Student: What is the target, and where does the antibody sit on it?

Tutor: It is the phosphate regulon transcriptional regulatory protein PhoB (SphR), from Actinomycetes. The antibody Fv covers a site made mostly of helices and their neighbouring loops. All structures and outcomes here are computed, not measured.

Student: The target sequence is: MPAVRRLQLGSLTIDTGRLTVEIDDEEVHLTPTELRILMLLTEEPGNVYSREKMAYTVWGYQWAGDSRVVDVHIQRLRKKIGSTRIETVRGFGYRFAG

The starting design is: VH: EVKLEESGGGLVQPGGSMKLSCAASGFTFSDHLMDWVRQSPEKGLEWVAEIENKASNYATNYAESVKGRFTISRDDSRSVVYLQMNNLKPEDTGIYYCTGKPPLYWGQGTTLTVSS VL: DIVLTQSPASLAVSLGQRATISCRASESRPPLFQQLYNWFQQKAGQPPKFLIYAASKLASGVPARFSGSGSGTDFSLIIHPVEEDDTAVYFCQQSRPNSVTFGGGTKLEIK

A model of the two together, with the target as the first chain:
């Protein structure tokens, strides 16, 4: 049933088995944090995730830091995969837009 | 020391309404998501509802079994979370826990019994 | 939603021995999340207490005789050596940002 080893989202490909990301069949290197964020946002494309939910998903329930640190990693991820794929939903959080 | 203290439970007839409160202290309440989890012998632990902080515009989510009947809300100035429960059913019977920075902090629970 | 099935429903373990509690998820999650799987201990008359997070990491103040392991769909809580204070019900939990589910619980009794 789930042949969900490879997610194809336009030119972006995520191989969930190998933990690799490609754009137009060229591998893009993501840090583990960047990859976790991307995989979270693409689990249900279009769904909005608050900074707090993203932070604890990425770093765990006992993480006590400022959830706005997510913004730094989003910025880095946007530079690697394109600035239009991740949308800021002002007042709510982030979503995968394409 | 973190404390969560639920109140407002009791006996109510099917179709009735009840409002639970959860007073929080010992952490920065306004910065964190809060939720309600209930427990019954038949169904065990069930997540019920959540409410995000102000920075996330107090967004709410509900378990399917309670959508349209339950409303979660919060008052950051008082550090209190509420659960308004309408059209109560026998299957809503259980102990209701408030959790903060879920699933990290839990209150002692307040018991709701829905029975004729 | 991800259904969590615990086994056994109950077990009795002699003092000082090993208790193993299993939790199986209806769906696998990507490995990099380390599946947001947690374990809770609930003693009679008390709320659940946070025990294990990220499948294998001990919550603050939890004794080293507790351990967790697993990935994919299969997770275990191990208590060794078992002490009298460990009499409780143990729950696994998975925590998706918008979906939280719990296992049915496993009652542990110690002699």

With each chain numbered sequentially, what meets what?

Tutor: VL meets a largely nonpolar patch around target Leu35, Met39 and Leu40, and the nearby Glu43. VH reaches target Ser50, Glu52, Gly91 and Phe92. Both chains touch target Lys53 and Tyr61.

Student: After VH Glu52Tyr + VL Phe33Lys, does the antibody bind more or less avidly?

Tutor: Far less avidly, the predictions say. In CDR-H2, Glu52 hydrogen-bonds to target Ser50 and forms a salt bridge with Lys53. In CDR-L1, Phe33 rests against target Arg36, Met39 and Leu40. The candidate has no reliable pose, but removing an acid from beside a lysine and placing a positive charge near an arginine could both hurt.

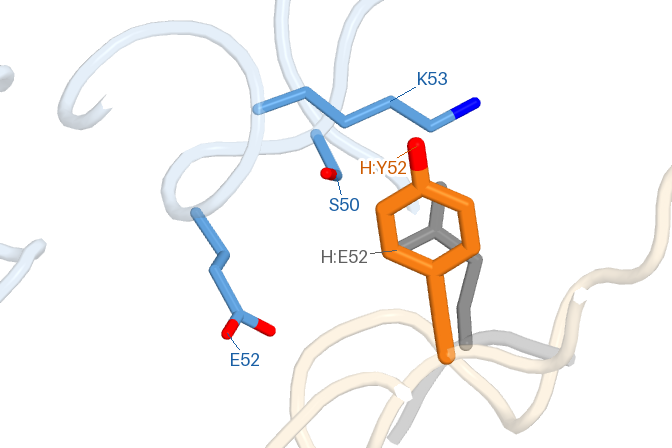
VH Glu52Tyr, laid onto the earlier pose near target Ser50, Glu52 and Lys53, with the old side chain gray, the new one orange and target residues blue. In every panel, a dashed line is a polar contact in that particular model; the text counts only contacts that most of the models share.

Student: How does VH Ser56Arg + VH Pro103Ala alter recognition?

Tutor: Predicted recognition worsens greatly. Ser56 in CDR-H2 grazes target Ser50, Gly91 and Phe92, while Pro103 in CDR-H3 lies against Tyr61. Arginine may be too bulky, or alanine may loosen its loop, but without a dependable pose this remains conjecture.

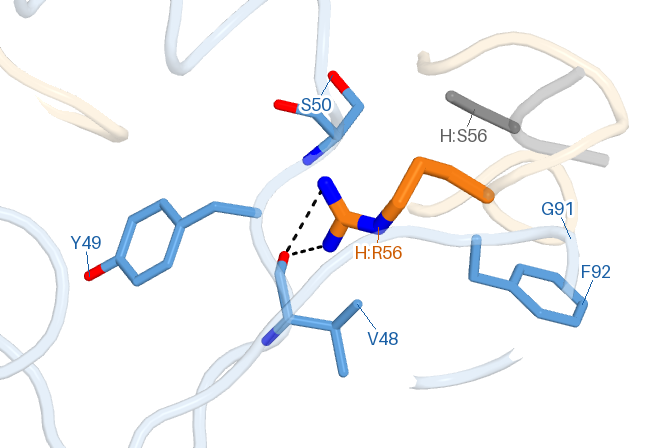
VH Ser56Arg near target Ser50, Gly91 and Phe92.

Student: Does VH Glu50Arg bind more poorly than the best design so far, or not?

Tutor: It is predicted to bind more poorly. This CDR-H2 glutamate forms a salt bridge with target Lys53, and arginine sets a positive charge there instead. The likely repulsion seems to outweigh a new contact between VH Leu33 and target Glu52.

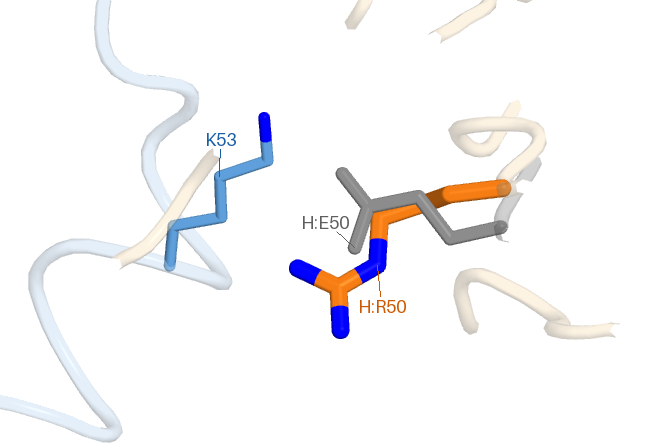
VH Glu50Arg beside target Lys53.

Student: Is VH Glu52Met + VH Pro102Phe enhancing, neutral or detrimental?

Tutor: Detrimental to predicted affinity. Methionine cannot reproduce the glutamate's salt bridge to target Lys53, and phenylalanine adds bulk where CDR-H3 only brushes target Tyr61. No trustworthy pose emerges, and either mutation could be responsible.

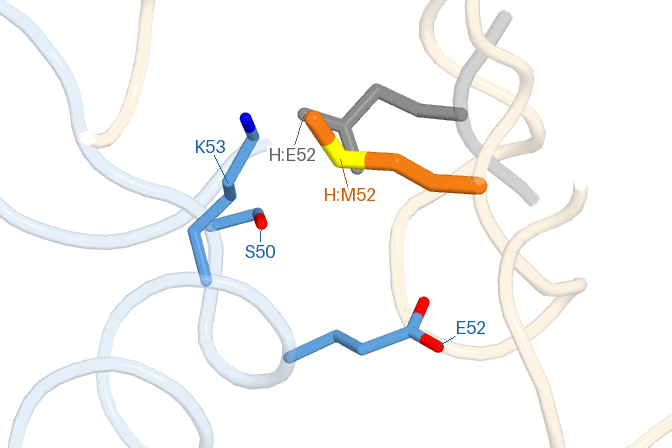
VH Glu52Met near target Ser50, Glu52 and Lys53.

Student: Is binding lower or higher after VL Arg96Ser?

Tutor: Neither; predicted binding is essentially the same. This CDR-L3 position gives up its salt bridge to target Glu43 and has no lasting contact, while VL Asn98 shifts its hydrogen bond from target Lys53 to Tyr49. The bridge seems dispensable, perhaps because VL Arg29 also pairs with Glu43.

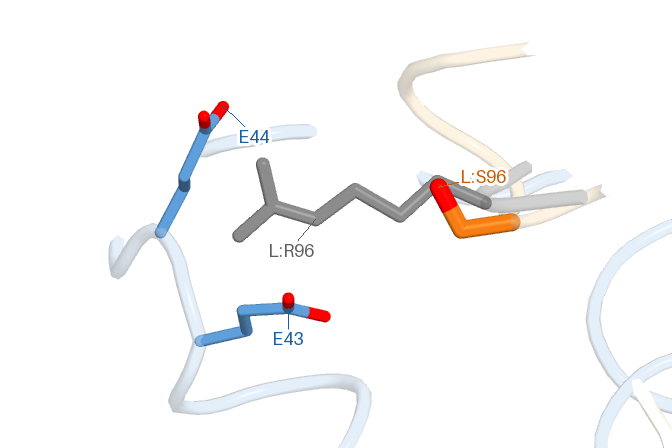
VL Arg96Ser near target Glu43 and Glu44.

Student: Suppose we introduce VL Leu32Trp. What happens?

Tutor: Computed binding stays put. The CDR-L1 leucine touches target Leu19, Leu35 and Met39. Tryptophan lies against Arg36 and Met39 instead, and VL Gln35 gains a hydrogen bond to the target's Val58 backbone. It looks like an even trade. The starting design remains the best design so far.

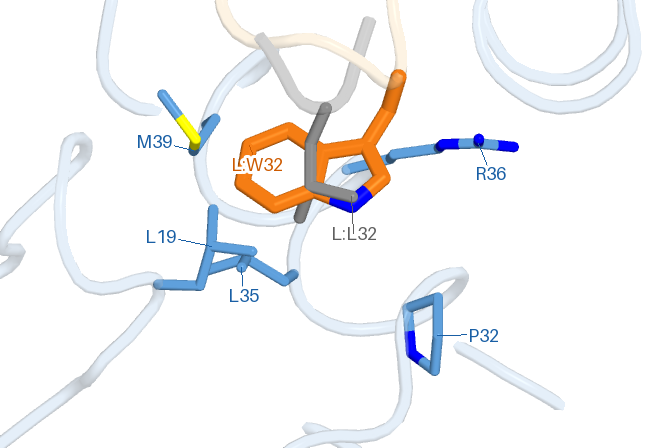
VL Leu32Trp among target Leu19, Leu35, Arg36 and Met39.

Student: After VL Tyr53Ser + VL Pro97Glu, is binding more or less avid?

Tutor: Apparently neither; predicted binding looks unchanged. Shrinking framework Tyr53 leaves little contact with target Gln62. In CDR-L3, glutamate keeps the proline's contact with target Tyr49 and forms a salt bridge with Lys53, but loses the packing on Leu40 and Lys53 and a backbone hydrogen bond. Gains and losses may cancel.

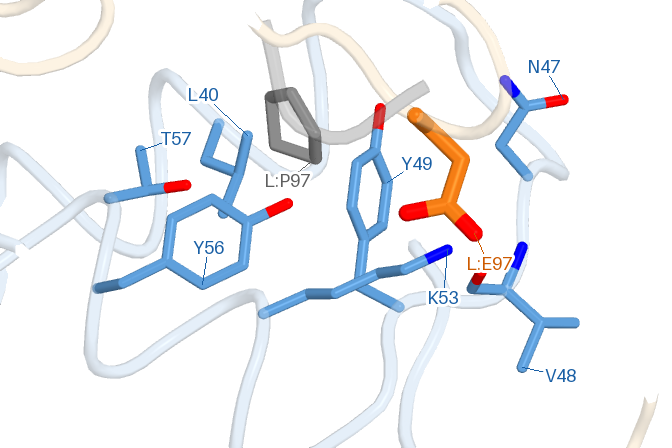
VL Pro97Glu near target Leu40, Tyr49 and Lys53.

Student: What does VH Asn57Ser + VL Leu36Asn do to recognition?

Tutor: Predicted recognition improves. In CDR-H2, serine keeps the backbone-to-backbone hydrogen bond with target Gly91 and the contact with Phe92, and adds another bond to the Gly91 backbone. Its short hydroxyl side chain plausibly suits that loop. In CDR-L1, Asn36 only skims target Thr57, which leucine leaned on. The credit cannot be divided, and both mutations go forward in the new best design so far.

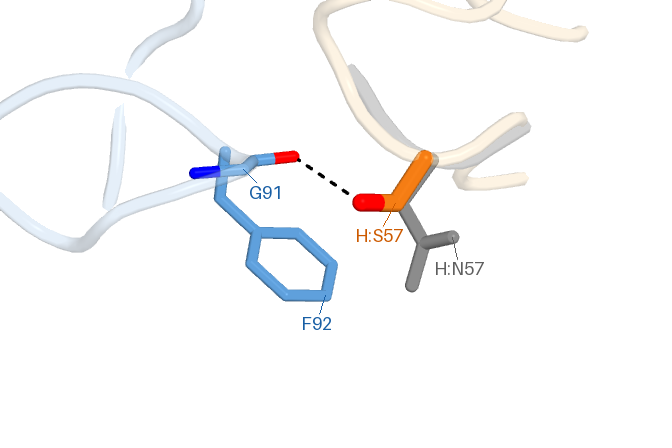
VH Asn57Ser beside target Gly91 and Phe92.

Student: Does VH Ser57Asp + VL Leu32Ile bind more poorly than the best design so far, or not?

Tutor: It does, according to the model. Aspartate loses both hydrogen bonds to target Gly91 and hardly reaches Phe92. Isoleucine trades target Leu19 for Met39 while keeping Leu35 and Arg36, and VH Lys101 gains a bond to the target's Trp63 backbone. Aspartate is the likelier cause, since its side chain cannot donate a hydrogen bond as serine's can, but it is not tested alone.

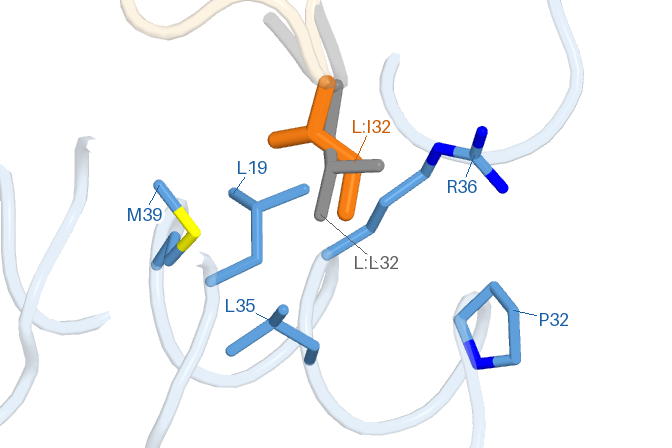
VL Leu32Ile among target Leu19, Leu35, Arg36 and Met39.

Student: How would you classify VH Glu52Met + VL Pro31Leu?

Tutor: As detrimental to predicted affinity. Methionine lies against target Lys53, but the salt bridge and the bond to Ser50 are gone. In CDR-L1, Leu31 loses proline's faint touch on target Thr16. Elsewhere, VL Pro97 no longer packs against target Lys53, while VH His32 and Leu33 reach target Tyr56. Nonpolar contact seems a poor substitute for the charge pair.

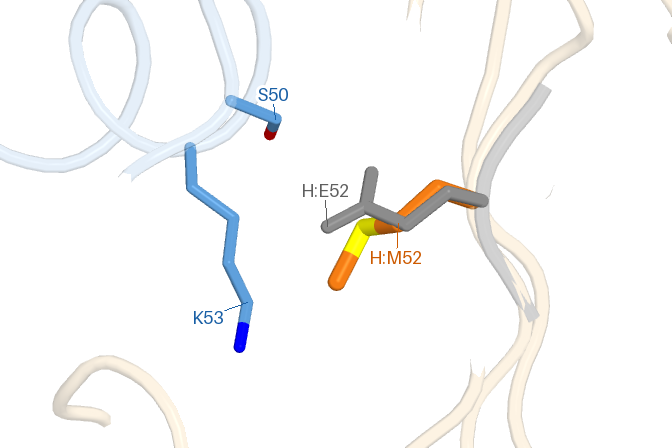
VH Glu52Met near target Ser50 and Lys53.

Student: Is binding lower or higher after VH Ser56Ile + VH Ser57Ala?

Tutor: Much lower, by prediction, and the placement becomes uncertain. Both serines face target Gly91 and Phe92. Alanine lacks the hydroxyl with which Ser57 bonds to Gly91, and branched isoleucine may crowd the loop, as arginine may have done earlier.

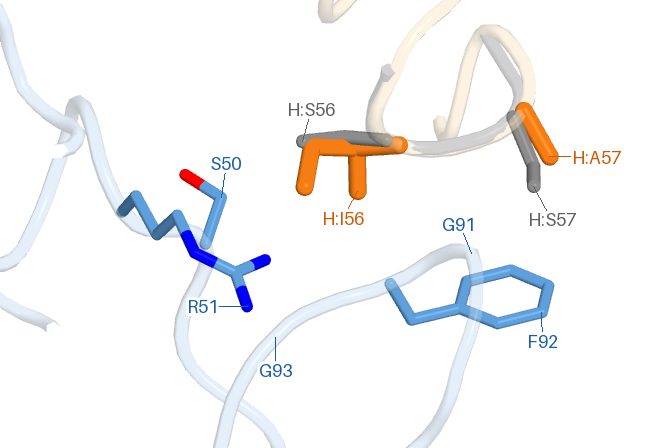
VH Ser56Ile and Ser57Ala, laid onto the earlier pose near target Ser50, Gly91 and Phe92.

Student: What happens if we introduce VL Leu32Ser + VL Phe33Arg?

Tutor: Predicted binding decreases. Together, leucine and phenylalanine cover target Leu19, Leu35, Arg36, Met39, Leu40 and Thr57. Serine merely brushes Thr57, and arginine finds no stable partner. The patch apparently favors nonpolar side chains, which fits the tolerance of tryptophan at VL 32.

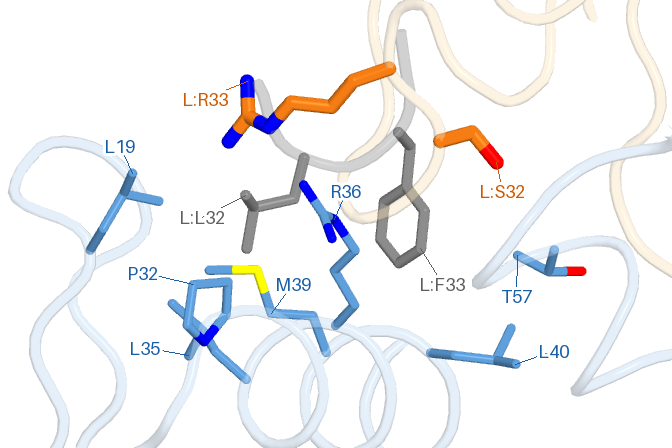
VL Leu32Ser and Phe33Arg near target Leu35, Arg36, Met39, Leu40 and Thr57.

Student: After VL Asn98Tyr, does the antibody bind more or less avidly?

Tutor: Less avidly, the model suggests. The CDR-L3 asparagine hydrogen-bonds to target Lys53. Tyrosine packs against that lysine and bonds to the target's Val48 backbone instead. Losing a polar partner for Lys53 may matter, but that bond also disappears with VL Arg96Ser at no evident cost, so the contacts do not fully explain this.

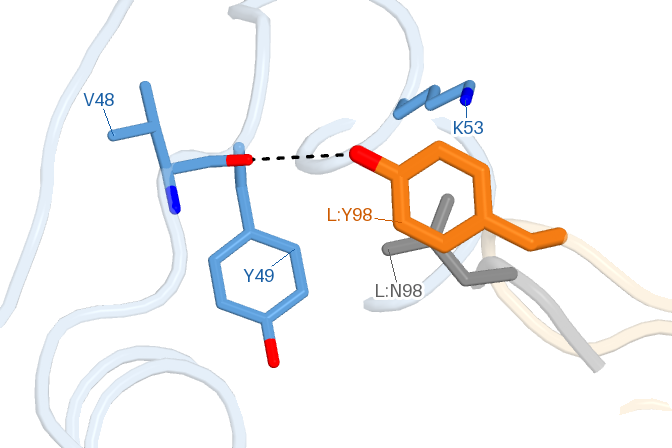
VL Asn98Tyr near target Val48, Tyr49 and Lys53.

Student: How does VH Ala55Asp + VL Arg96Lys alter recognition?

Tutor: It improves in the predictions. In CDR-H2, alanine scarcely meets target Gly91 and Phe92, whereas aspartate forms a salt bridge with Arg68. In CDR-L3, lysine pairs with both target Glu43 and Glu44, where arginine reaches only Glu43. Either added charge pair could help, and both mutations join the best design so far.

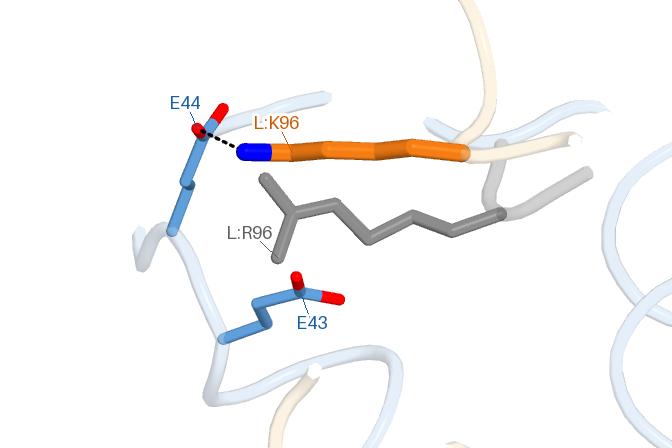
VL Arg96Lys beside target Glu43 and Glu44.

Student: Does VH Leu104Pro bind more poorly than the best design so far, or not?

Tutor: No, it is predicted to bind more strongly. Leucine only grazes target Tyr61 and Gln62. Proline settles against Tyr61, and VH Lys101 now packs against target Tyr56 and Tyr61, perhaps because the stiffer CDR-H3 sits better. Around target Glu52, VH Asn53 gains a hydrogen bond as VH His32 and Leu33 lose theirs, and VH Glu52 no longer sits close to that like charge. This becomes the best design so far.

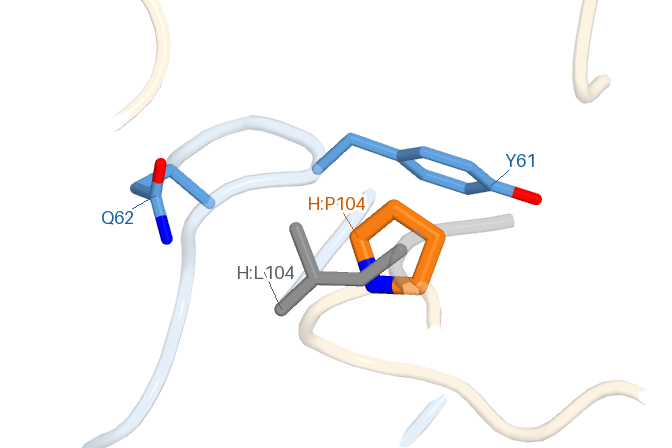
VH Leu104Pro near target Tyr61 and Gln62.

Student: Is VH Glu52Asp + VL Pro97Tyr enhancing, neutral or detrimental?

Tutor: Strongly detrimental to predicted affinity. Aspartate keeps the bond to target Ser50 but loses the Lys53 salt bridge, presumably being too short. VH Asn53 also lets go of target Glu52, and VH Ser56 of Phe92. Tyrosine adds contact with target Leu40 and hydrogen bonds to Val48, Ser50 and Lys53, yet its bulk could be what disturbs CDR-H2. More local contacts need not mean a better design.

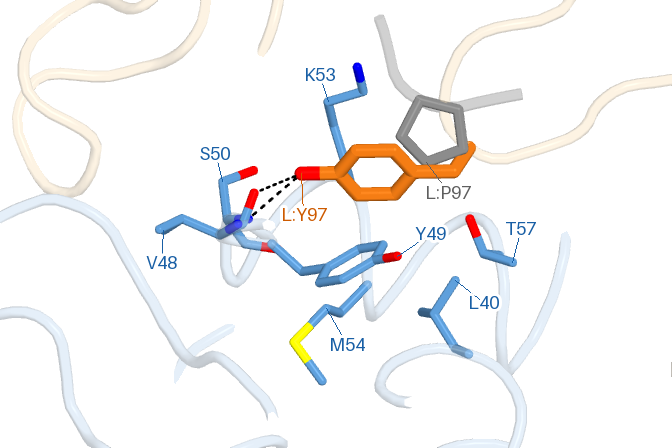
VL Pro97Tyr among target Leu40, Val48, Tyr49, Ser50 and Lys53.

Student: Is binding lower or higher after VL Arg29Tyr + VL Pro97Ala?

Tutor: Lower, as computed. In CDR-L1, tyrosine replaces the salt bridge to target Glu43 with simple packing. Alanine still touches target Tyr49 and Lys53, and its backbone bonds to Lys53, Tyr56 and Thr57. Smaller VL contacts shift, and VH Ser56 and Ala59 stop packing against target Phe92. The lost charge pair or a more flexible CDR-L3 could be responsible.

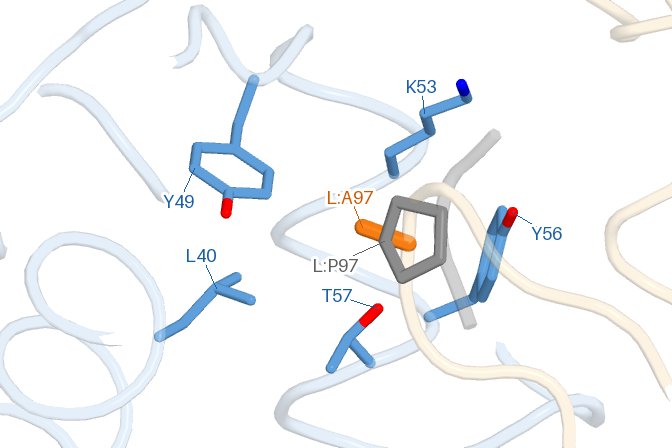
VL Pro97Ala near target Tyr49, Lys53, Tyr56 and Thr57.

Student: Which design is best overall?

Tutor: The one carrying VH Ala55Asp + Asn57Ser + Leu104Pro and VL Leu36Asn + Arg96Lys. It is predicted to bind far better than the start, with a confidently modelled interface. In that model VL Asn36 hydrogen-bonds to the target's Thr57 backbone, but the salt bridge from VH Asp55 to target Arg68 is not evident.

Its sequence is: VH: EVKLEESGGGLVQPGGSMKLSCAASGFTFSDHLMDWVRQSPEKGLEWVAEIENKDSSYATNYAESVKGRFTISRDDSRSVVYLQMNNLKPEDTGIYYCTGKPPPYWGQGTTLTVSS VL: DIVLTQSPASLAVSLGQRATISCRASESRPPLFQQNYNWFQQKAGQPPKFLIYAASKLASGVPARFSGSGSGTDFSLIIHPVEEDDTAVYFCQQSKPNSVTFGGGTKLEIK

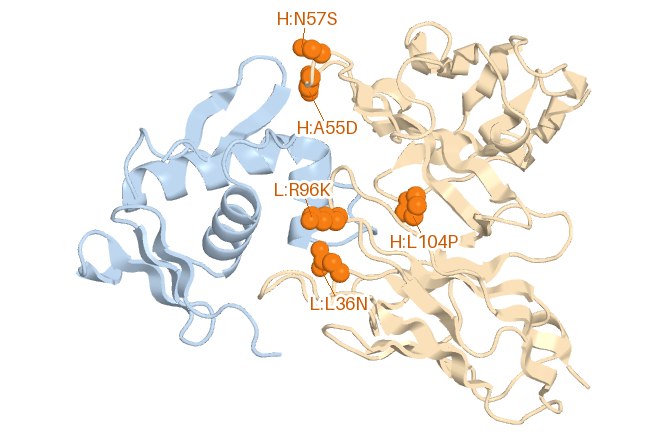
The final complex, with the target pale blue, the binder pale orange and side chains that differ from the start as orange spheres.

Student: So what does this target want from a binder?

Tutor: The predictions favor glutamates at VH 50 and 52 around target Lys53, with VL Asn98 as a polar partner. They favor nonpolar side chains at VL 32 and 33 over the target's Met39 patch, and small serines at VH 56 and 57 against target Gly91 and Phe92. Proline at VH 104 suits target Tyr61. Positive charges at VL 29 and 96 complement target Glu43 and Glu44, though the one at 96 can be spared in the starting design.

They disfavor a positive charge at VH 50, tyrosine at VL 98, and polar replacements for the VL 32 and 33 pair. Every candidate that replaces VH Glu52 or enlarges VH Ser56 also fares worse, although each carries a second mutation, so those warnings are less certain.